Notebook: a minibinder against a UspA domain protein

The target is a UspA domain-containing protein from Bacillota, and the sequence used may be one domain of a longer chain. UspA domains belong to the universal stress protein family. The binder is a 69-residue minibinder. Each variant below is compared with the best design so far, and an edit is kept only if it improves on that design. The complexes are computer models and the outcomes are predictions drawn from them; nothing here is measured.

Target sequence: MVLSYEPSVKSRIMVCITPQKSSRRLVERGAQRAKETNGEFCVVYVNKNSDISQDLKENEVLLELFDMAQKLGGRVSILVGKKISKTLAEFARENNITEIIVGKSLRSALDVILHGDVVNPLKKEAMKNNIRVEVIE
Starting binder sequence: MLTEKERKEIKREIARLAGELEGTKDPKEEKRLNKEIYELLVKLYGIWEPPDPASIEVMAALFYEDANQ

Backbone model:
């Protein structure tokens, strides 16, 4: 029997968060995937404009998630863009992302008007670029 | 790998520079401050690609608010 050795592709994992404590599971999952694949991960947050939220608790949670990501060996990026799904898809393409982790919370009230969720446009871009997408919860 | 002391020092410096950034009207000074803040963010969080100025400004504002509660 001949065993072949397939080349591995180094994983670059994008974890898309919101300023909610429930995003902790996403960060943990991203770190675990990076460990399993001997790759790296980045926690990404999309801000609609250049102003921070007036909700001080949201800002505090966001900073806690960034600190958690850094302590788990990940990187952090804030993106500014009006269309969350498009902004995330562009980041994924530009940064050679191989896996995307999102939660269903990104489909909340922010995306109801679009009659889609952030995930659908992101999955379309991911299929075009062979990117694995994982939706948590 | 950064110690907790080094992380706190970097965060304080980002907050200080954010205050200067908010106060400046000079585009050359704005560009300089954005570059300094970006370099500190790379040390702190290992940013994957240089963010645009809006992204740097958002990060800086978060640290400024946190430091000046």
């Amino acid at each position: 029997m001949v065993l072949s050795y397939e080349p591995s592709v180094k994983s670059r994992i994008m974890v898309c968060i919101t300023p909610q404590k429930s995003s902790r599971r996403l960060v943990e999952r991203g770190a675990q995937r990076a460990k399993e694949t001997n790759g790296e991960f980045c926690v990404v947050y999309v801000n609609k404009n250049s102003d921070i939220s007036q909700d001080l608790k949201e800002n505090e949670v966001l900073l806690e998630l960034f600190d958690m990501a850094q302590k788990l060996g990940g990187r952090v990026s804030i993106l500014v863009g009006k269309k969350i799904s498009k902004t995330l898809a562009e980041f994924a393409r530009e940064n050679n992302i191989t896996e995307i982790i999102v939660g269903k919370s990104l489909r909340s009230a922010l995306d109801v008007i679009l009659h889609g969720d952030v995930v659908n446009p992101l999955k379309k871009e991911a299929m075009k670029n062979n990117i694995r997408v994982e939706v948590i919860e | 790998m950064l110690t907790e002391k080094e992380r706190k020092e970097i965060k304080r410096e980002i907050a200080r520079l954010a205050g200067e950034l908010e106060g400046t009207k000079d585009p050359k000074e704005e560009k300089r401050l954005n570059k300094e803040i970006y370099e500190l963010l790379v040390k702190l969080y290992g940013i994957w690609e240089p963010p645009d100025p809006a992204s740097i400004e958002v990060m800086a504002a978060l640290f400024y608010e946190d430091a000046n509660q």

The target's site combines three kinds of surface. One helix offers L56, N59, L62, L63, F66, D67, Q70 and K71, a mostly greasy face with polar and charged residues toward one end. Beside it run strand residues, among them R12, C42 and the stretch from R75 to V80. Loop residues such as S50 and I52, and the helix residues F91 and N95, complete the site.

The starting binder meets this surface with three helices and a loop. On helix 1, E4 and K11 form salt bridges with the target's K71 and D67, and R7 hydrogen-bonds to Q70. Y45 ends helix 2, and the loop after it carries G46, W48 and E49. Helix 3 supplies a long row of contacts, from A54 to D66.

Variant 1 is E49K, in the binder's loop. The original E49 lies against the target's N95 and hydrogen-bonds to it, but sits close to E94, which carries the same negative charge. Lysine reverses the binder's charge. The variant scores below the best design so far, so E49 stays. The model does not place K49 with confidence. Relief from the like charge might have been expected to help, and the contacts do not explain why it doesn't.

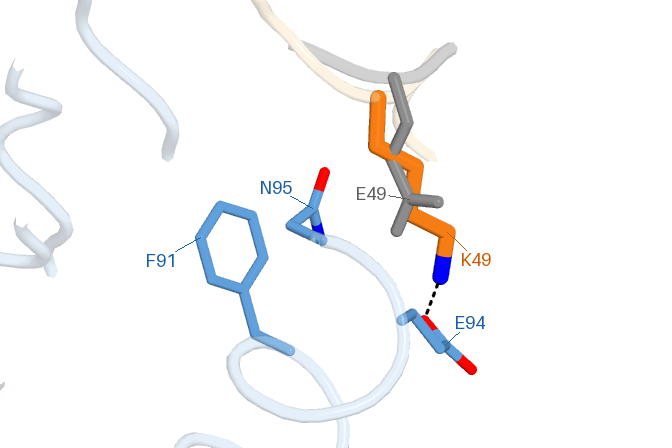
Close-up of E49K, with the old side chain gray, the new one orange and the target's F91, E94 and N95 blue. Each close-up shows one of several predicted models, with close polar atoms joined by dashes; the text follows the consensus of the predictions, so the two can differ.

Variant 2 is V58I, on helix 3. V58 sits against the target's N47, S50 and I78, and the edit adds one carbon to a greasy side chain. Computed binding is essentially unchanged, and V58 is retained. I58 reaches the same three target residues. The likely reason is that the two side chains are so alike in character and close in size.

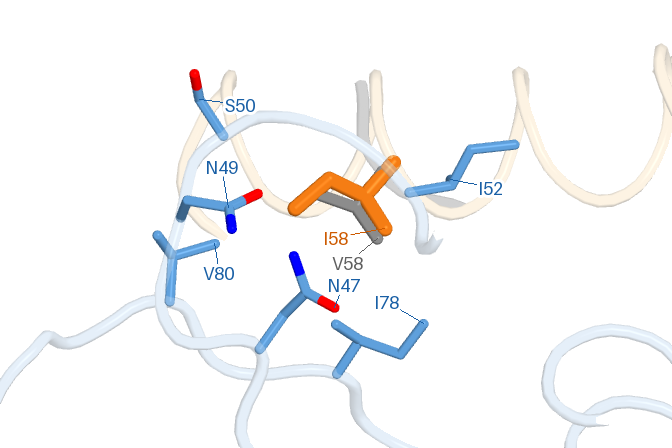
Close-up of V58I with the target's N47, N49, S50, I52, I78 and V80.

Variant 3 is Y45L, at the end of helix 2. Y45 covers the target's F66, Q70 and V76, hydrogen-bonds to D67, and pairs backbone to backbone with V76. The predicted effect is close to nil, and Y45 stays. L45 keeps F66, V76 and the backbone pairing but gives up Q70 and D67; elsewhere, E49 loses its hydrogen bond to N95 and its closeness to E94. Perhaps leucine's greasy contact makes up for the lost polar one.

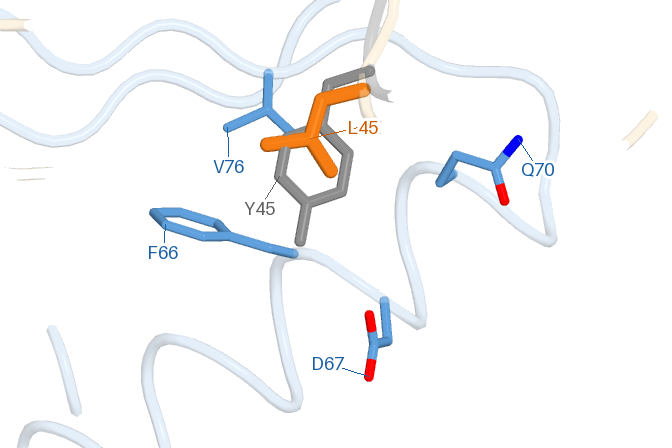
Close-up of Y45L with the target's F66, D67, Q70 and V76.

Variant 4 is W48I, in the loop. W48 spreads over a broad patch of the target: R12, E40, F41, C42, R75, F91, N95 and I97. Isoleucine is also greasy, but smaller and not aromatic. The modelled interaction gets much weaker, and W48 is kept. No reliable position emerges for I48. A plausible reading is that isoleucine is too small to cover a patch that the large, flat indole ring fills.

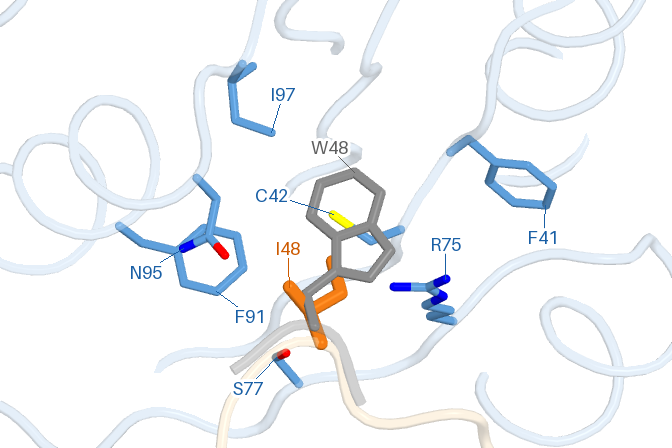
Close-up of W48I with the target's F41, C42, R75, S77, F91, N95 and I97.

Variant 5 is E57P, within helix 3. E57 only grazes the target's S50, so the edit changes the helix more than it changes a direct contact. It is predicted to weaken binding, and E57 remains. P57 has no lasting contact with the target. Nearby, S55 gains contact with I78 while V58 loses it, and E49 drops away from E94 and N95. Proline commonly disturbs helices, which may be why its neighbours shift.

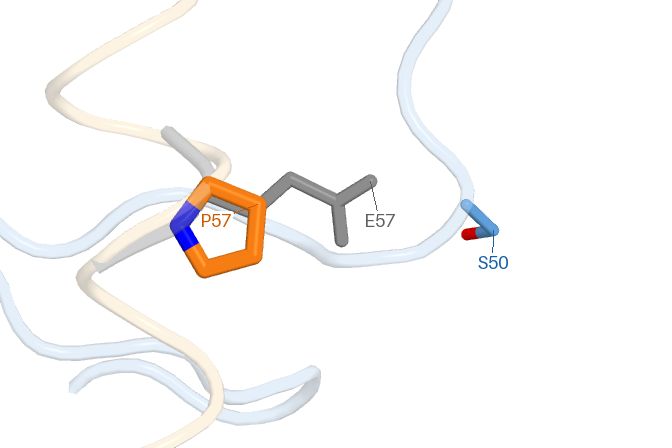
Close-up of E57P with the target's S50.

Variant 6 is A61N, also on helix 3. The small side chain of A61 rests on the target's I52, and asparagine puts a larger, polar group there. Computed binding goes down, and the alanine stays. N61 has only a marginal contact with I52. The binder also loses A54's contact with V80, V58's with S50, and E49's hydrogen bond to N95. A polar amide probably suits greasy I52 less well than alanine's methyl does.

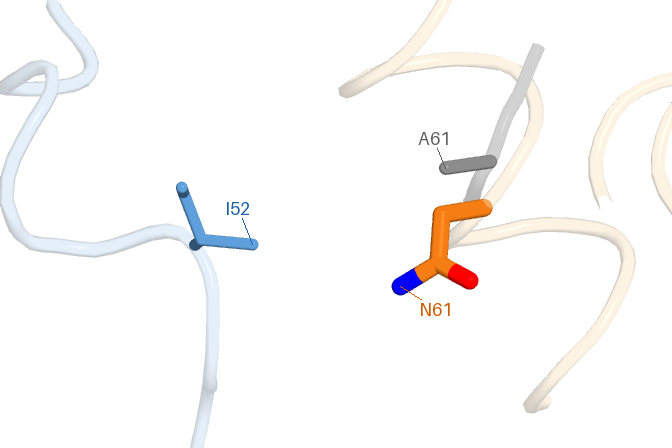
Close-up of A61N with the target's I52.

Variant 7 is R7L, on helix 1. R7 hydrogen-bonds to the target's Q70, and leucine exchanges that long, charged side chain for a greasy one. The predicted effect is positive, and R7L is carried forward. L7 now lies against Q70, while E49 loses its hydrogen bond to N95. One possible reason is that Q70 is neutral, so arginine's charge had no opposite charge to pair with there.

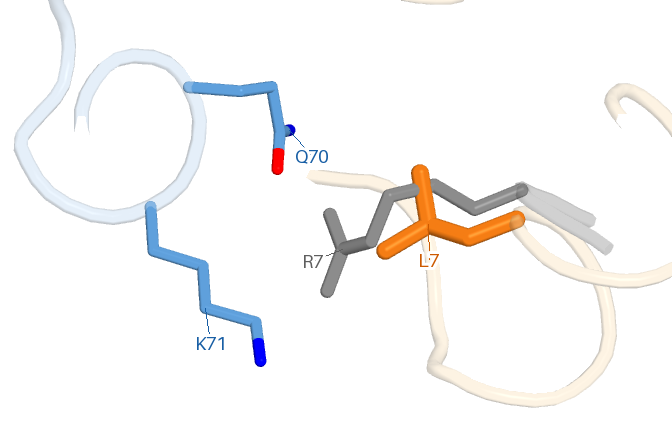
Close-up of R7L with the target's Q70 and K71.

Variant 8 is F63L, toward the end of helix 3, made in the design that now carries L7. The binder's F63 meets the target's L63, and the edit replaces an aromatic ring with a smaller, branched chain. This variant scores above the best design so far and takes its place. The binder's new L63 touches the same target leucine. Since the listed partner is the same before and after, the contacts do not account for the gain.

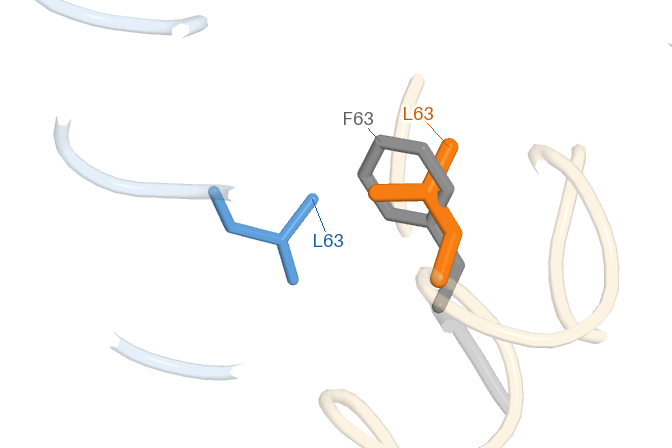
Close-up of F63L with the target's L63.

Variant 9 is Y45H + S55N, two edits made together. Y45 has the contacts described in variant 3, and the side chain of S55, on helix 3, hydrogen-bonds to the backbone of the target's I78. The modelled interaction weakens severely, and both original residues stay. Neither H45 nor N55 is placed with confidence. Histidine is smaller and more polar than tyrosine, which may suit F66 and V76 poorly, but the pairing hides each edit's share.

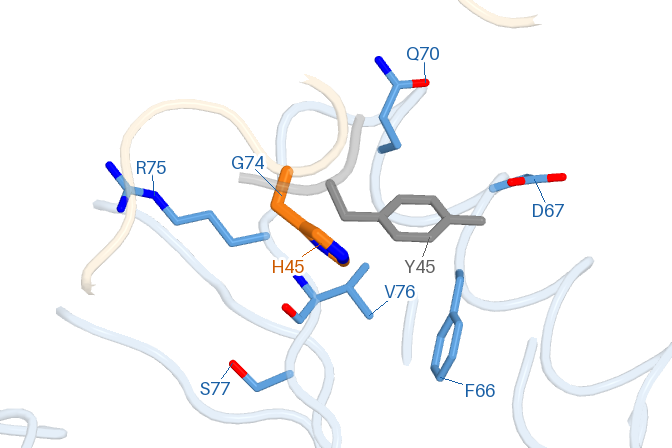
Close-up of Y45H, laid onto the earlier design's pose, with the target's F66, D67, Q70, G74, R75, V76 and S77.

Variant 10 is V58I, now tried in the design with L7 and L63. As before, V58 touches the target's N47, S50 and I78. Binding is predicted to be about as strong as without the edit, so valine is retained. I58 makes the same three contacts, though A54 loses its contact with the target's V80. The extra carbon appears to bring no new partner within reach, which fits the flat result.

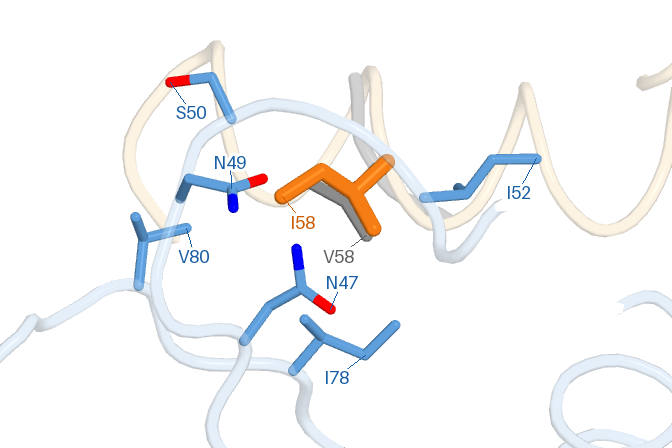
Close-up of V58I with the target's N47, N49, S50, I52, I78 and V80.

Variant 11 is I47V, in the loop between Y45 and W48. I47 makes only slight contact with the target's R75 and V76, and valine is one carbon shorter. The variant scores level with the best design so far, and I47 stays. V47 is just as lightly engaged, now brushing S77 as well as R75 and V76. A side chain this far from close contact probably has little influence on the predicted interface.

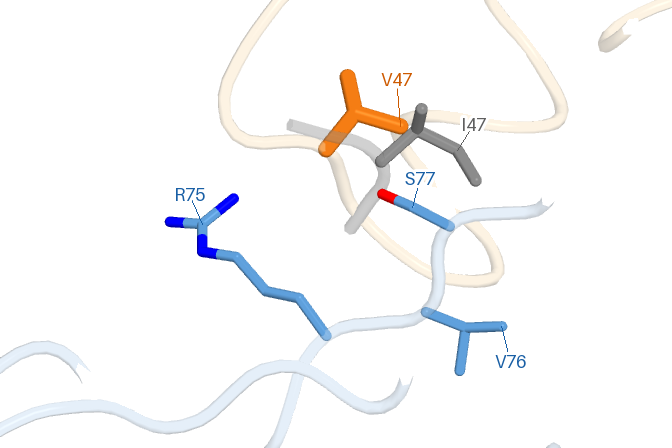
Close-up of I47V with the target's R75, V76 and S77.

Variant 12 is L62I, on helix 3. L62 reaches the target's I52, N59 and L63. Isoleucine has the same number of carbons but branches nearer the backbone. Computed binding drops, and L62 is kept. I62 still meets N59 and L63 but no longer I52, and E65 loses its own contact with I52. Since the two side chains are equally greasy, their difference in shape is the likelier cause.

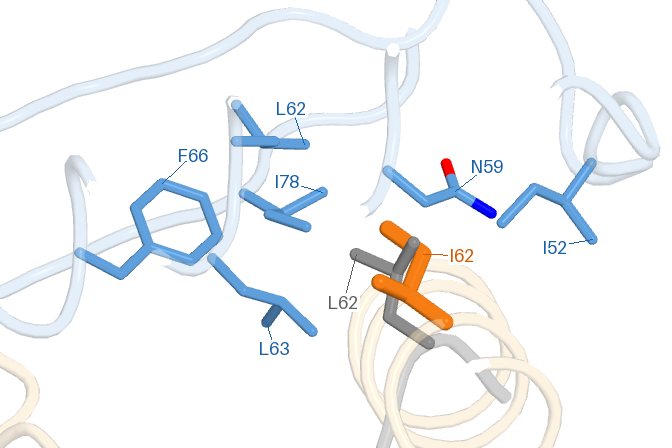
Close-up of L62I with the target's I52, N59, L62, L63, F66 and I78.

Variant 13 is Y45E, a single edit at the end of helix 2. Y45 still covers the target's F66, Q70 and V76 and hydrogen-bonds to D67. Glutamate brings a negative charge to this spot. The edit is predicted to weaken binding drastically, so the tyrosine stays. E45 has no dependable position in the model. The likely trouble is a charged group set beside greasy F66 and V76, with D67 negative as well.

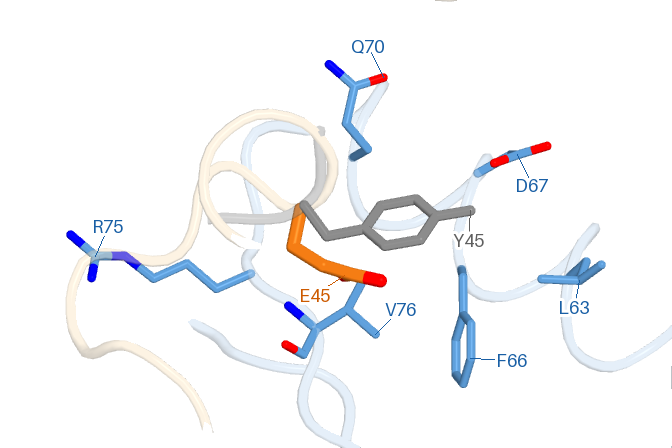
Close-up of Y45E, laid onto the earlier design's pose, with the target's L63, F66, D67, Q70, R75 and V76.

Variant 14 is V58I + M59F, neighbouring edits on helix 3. V58 touches the target's N47, S50 and I78; M59 lies on F66 and I78. Together the edits strengthen the modelled interaction, and both are carried forward. I58 keeps its three contacts, while F59 holds F66 and I78 and adds V76 and S77. Because V58I alone makes no clear difference in this same background, the gain probably depends on F59's larger, aromatic surface. M59F is not tested without I58.

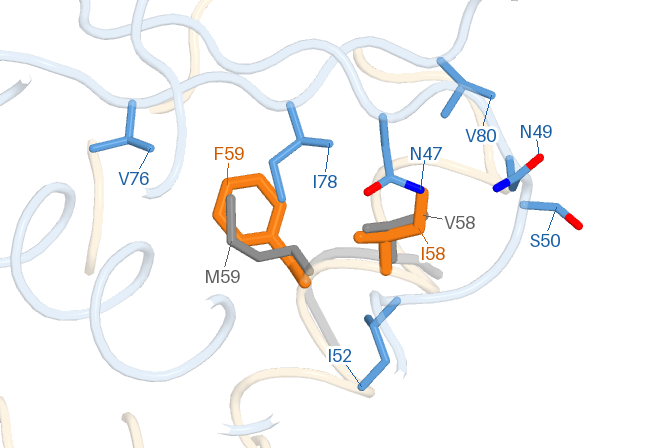
Close-up of V58I + M59F with the target's N47, N49, S50, I52, V76, I78 and V80.

Variant 15 is Y45D + S55Q, made in the design that now has L7, I58, F59 and L63. Y45 keeps its contacts with the target's F66, D67, Q70 and V76, and the side chain of S55 still bonds to the backbone of I78. The predicted effect is strongly negative, and neither edit is kept. Both new residues lack a trustworthy placement. Aspartate would put a negative charge near D67, a likely penalty, though S55Q may contribute too.

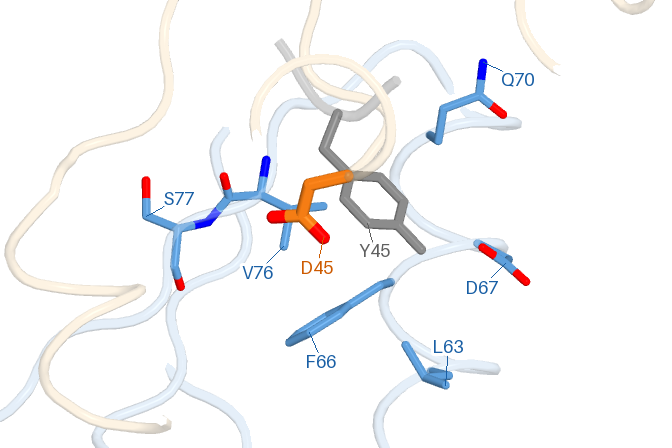
Close-up of Y45D, laid onto the earlier design's pose, with the target's L63, F66, D67, Q70, V76 and S77.

Variant 16 is L62I, now tested alongside I58 and F59. L62 again touches the target's I52, N59 and L63. The variant falls below the best design so far, and leucine remains. I62 keeps N59 and L63 but misses I52, and E65 loses I52 too. The pattern matches variant 12, so the same inference holds: the shape of the side chain matters here, beyond its greasiness.

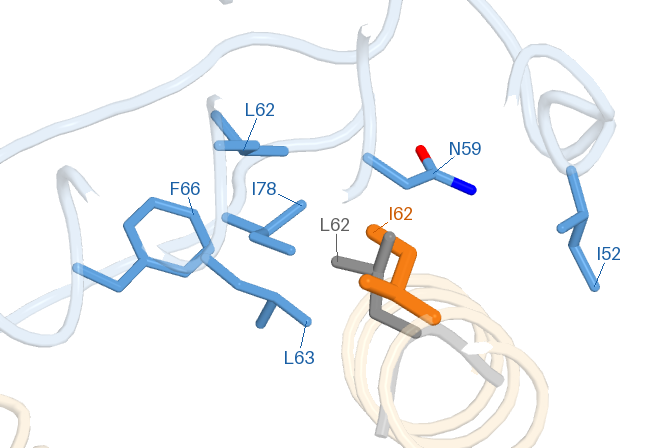
Close-up of L62I with the target's I52, N59, L62, L63, F66 and I78.

The overall best is therefore the design from variant 14, which combines R7L, F63L, V58I and M59F. Its computed binding is far above that of the starting design.

Best design sequence: MLTEKELKEIKREIARLAGELEGTKDPKEEKRLNKEIYELLVKLYGIWEPPDPASIEIFAALLYEDANQ

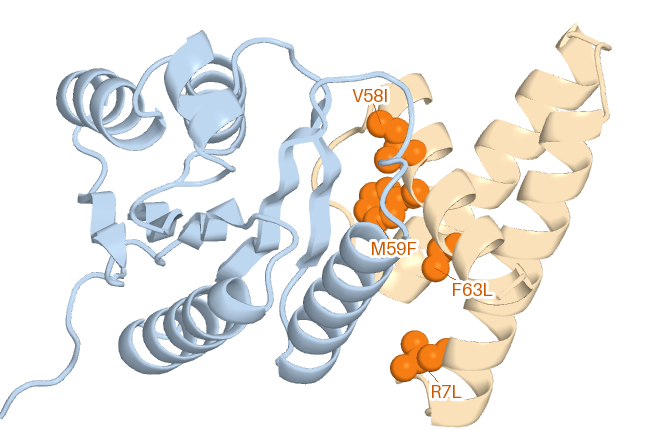
The whole complex, target pale blue and binder pale orange, with the side chains that differ from the start shown as orange spheres.

What does this target want from a binder? The predictions favor a broad aromatic side chain at position 48, where tryptophan covers the patch from R12 to I97 and isoleucine falls far short. At 45 they favor a greasy contact with the target's F66 and V76: tyrosine and leucine do about equally well, while glutamate does very badly. Histidine and aspartate also fare very badly there, but only alongside changes at 55, so their own effects stay uncertain. For the same reason S55, which bonds to the backbone of I78, is best left alone without being called proven.

Along helix 3 the predictions favor close-fitting, greasy side chains. Position 62 wants leucine rather than isoleucine, in both backgrounds tried. Position 61 does better with small alanine than with polar asparagine, and 63 prefers leucine to phenylalanine. Position 58 accepts valine or isoleucine, and 59 seems to gain from phenylalanine, at least beside I58. Proline at 57 is best avoided.

On helix 1, leucine is favored over arginine at 7, against Q70, while K11 keeps its untested salt bridge to D67. In the loop, 47 tolerates isoleucine or valine. Glutamate at 49 is preferred to lysine, yet its hydrogen bond to N95 seems dispensable, since the design improves with R7L even as that bond disappears. In short, the predictions favor filling the greasy surface with well-shaped side chains and keeping new charge away from F66, D67 and V76.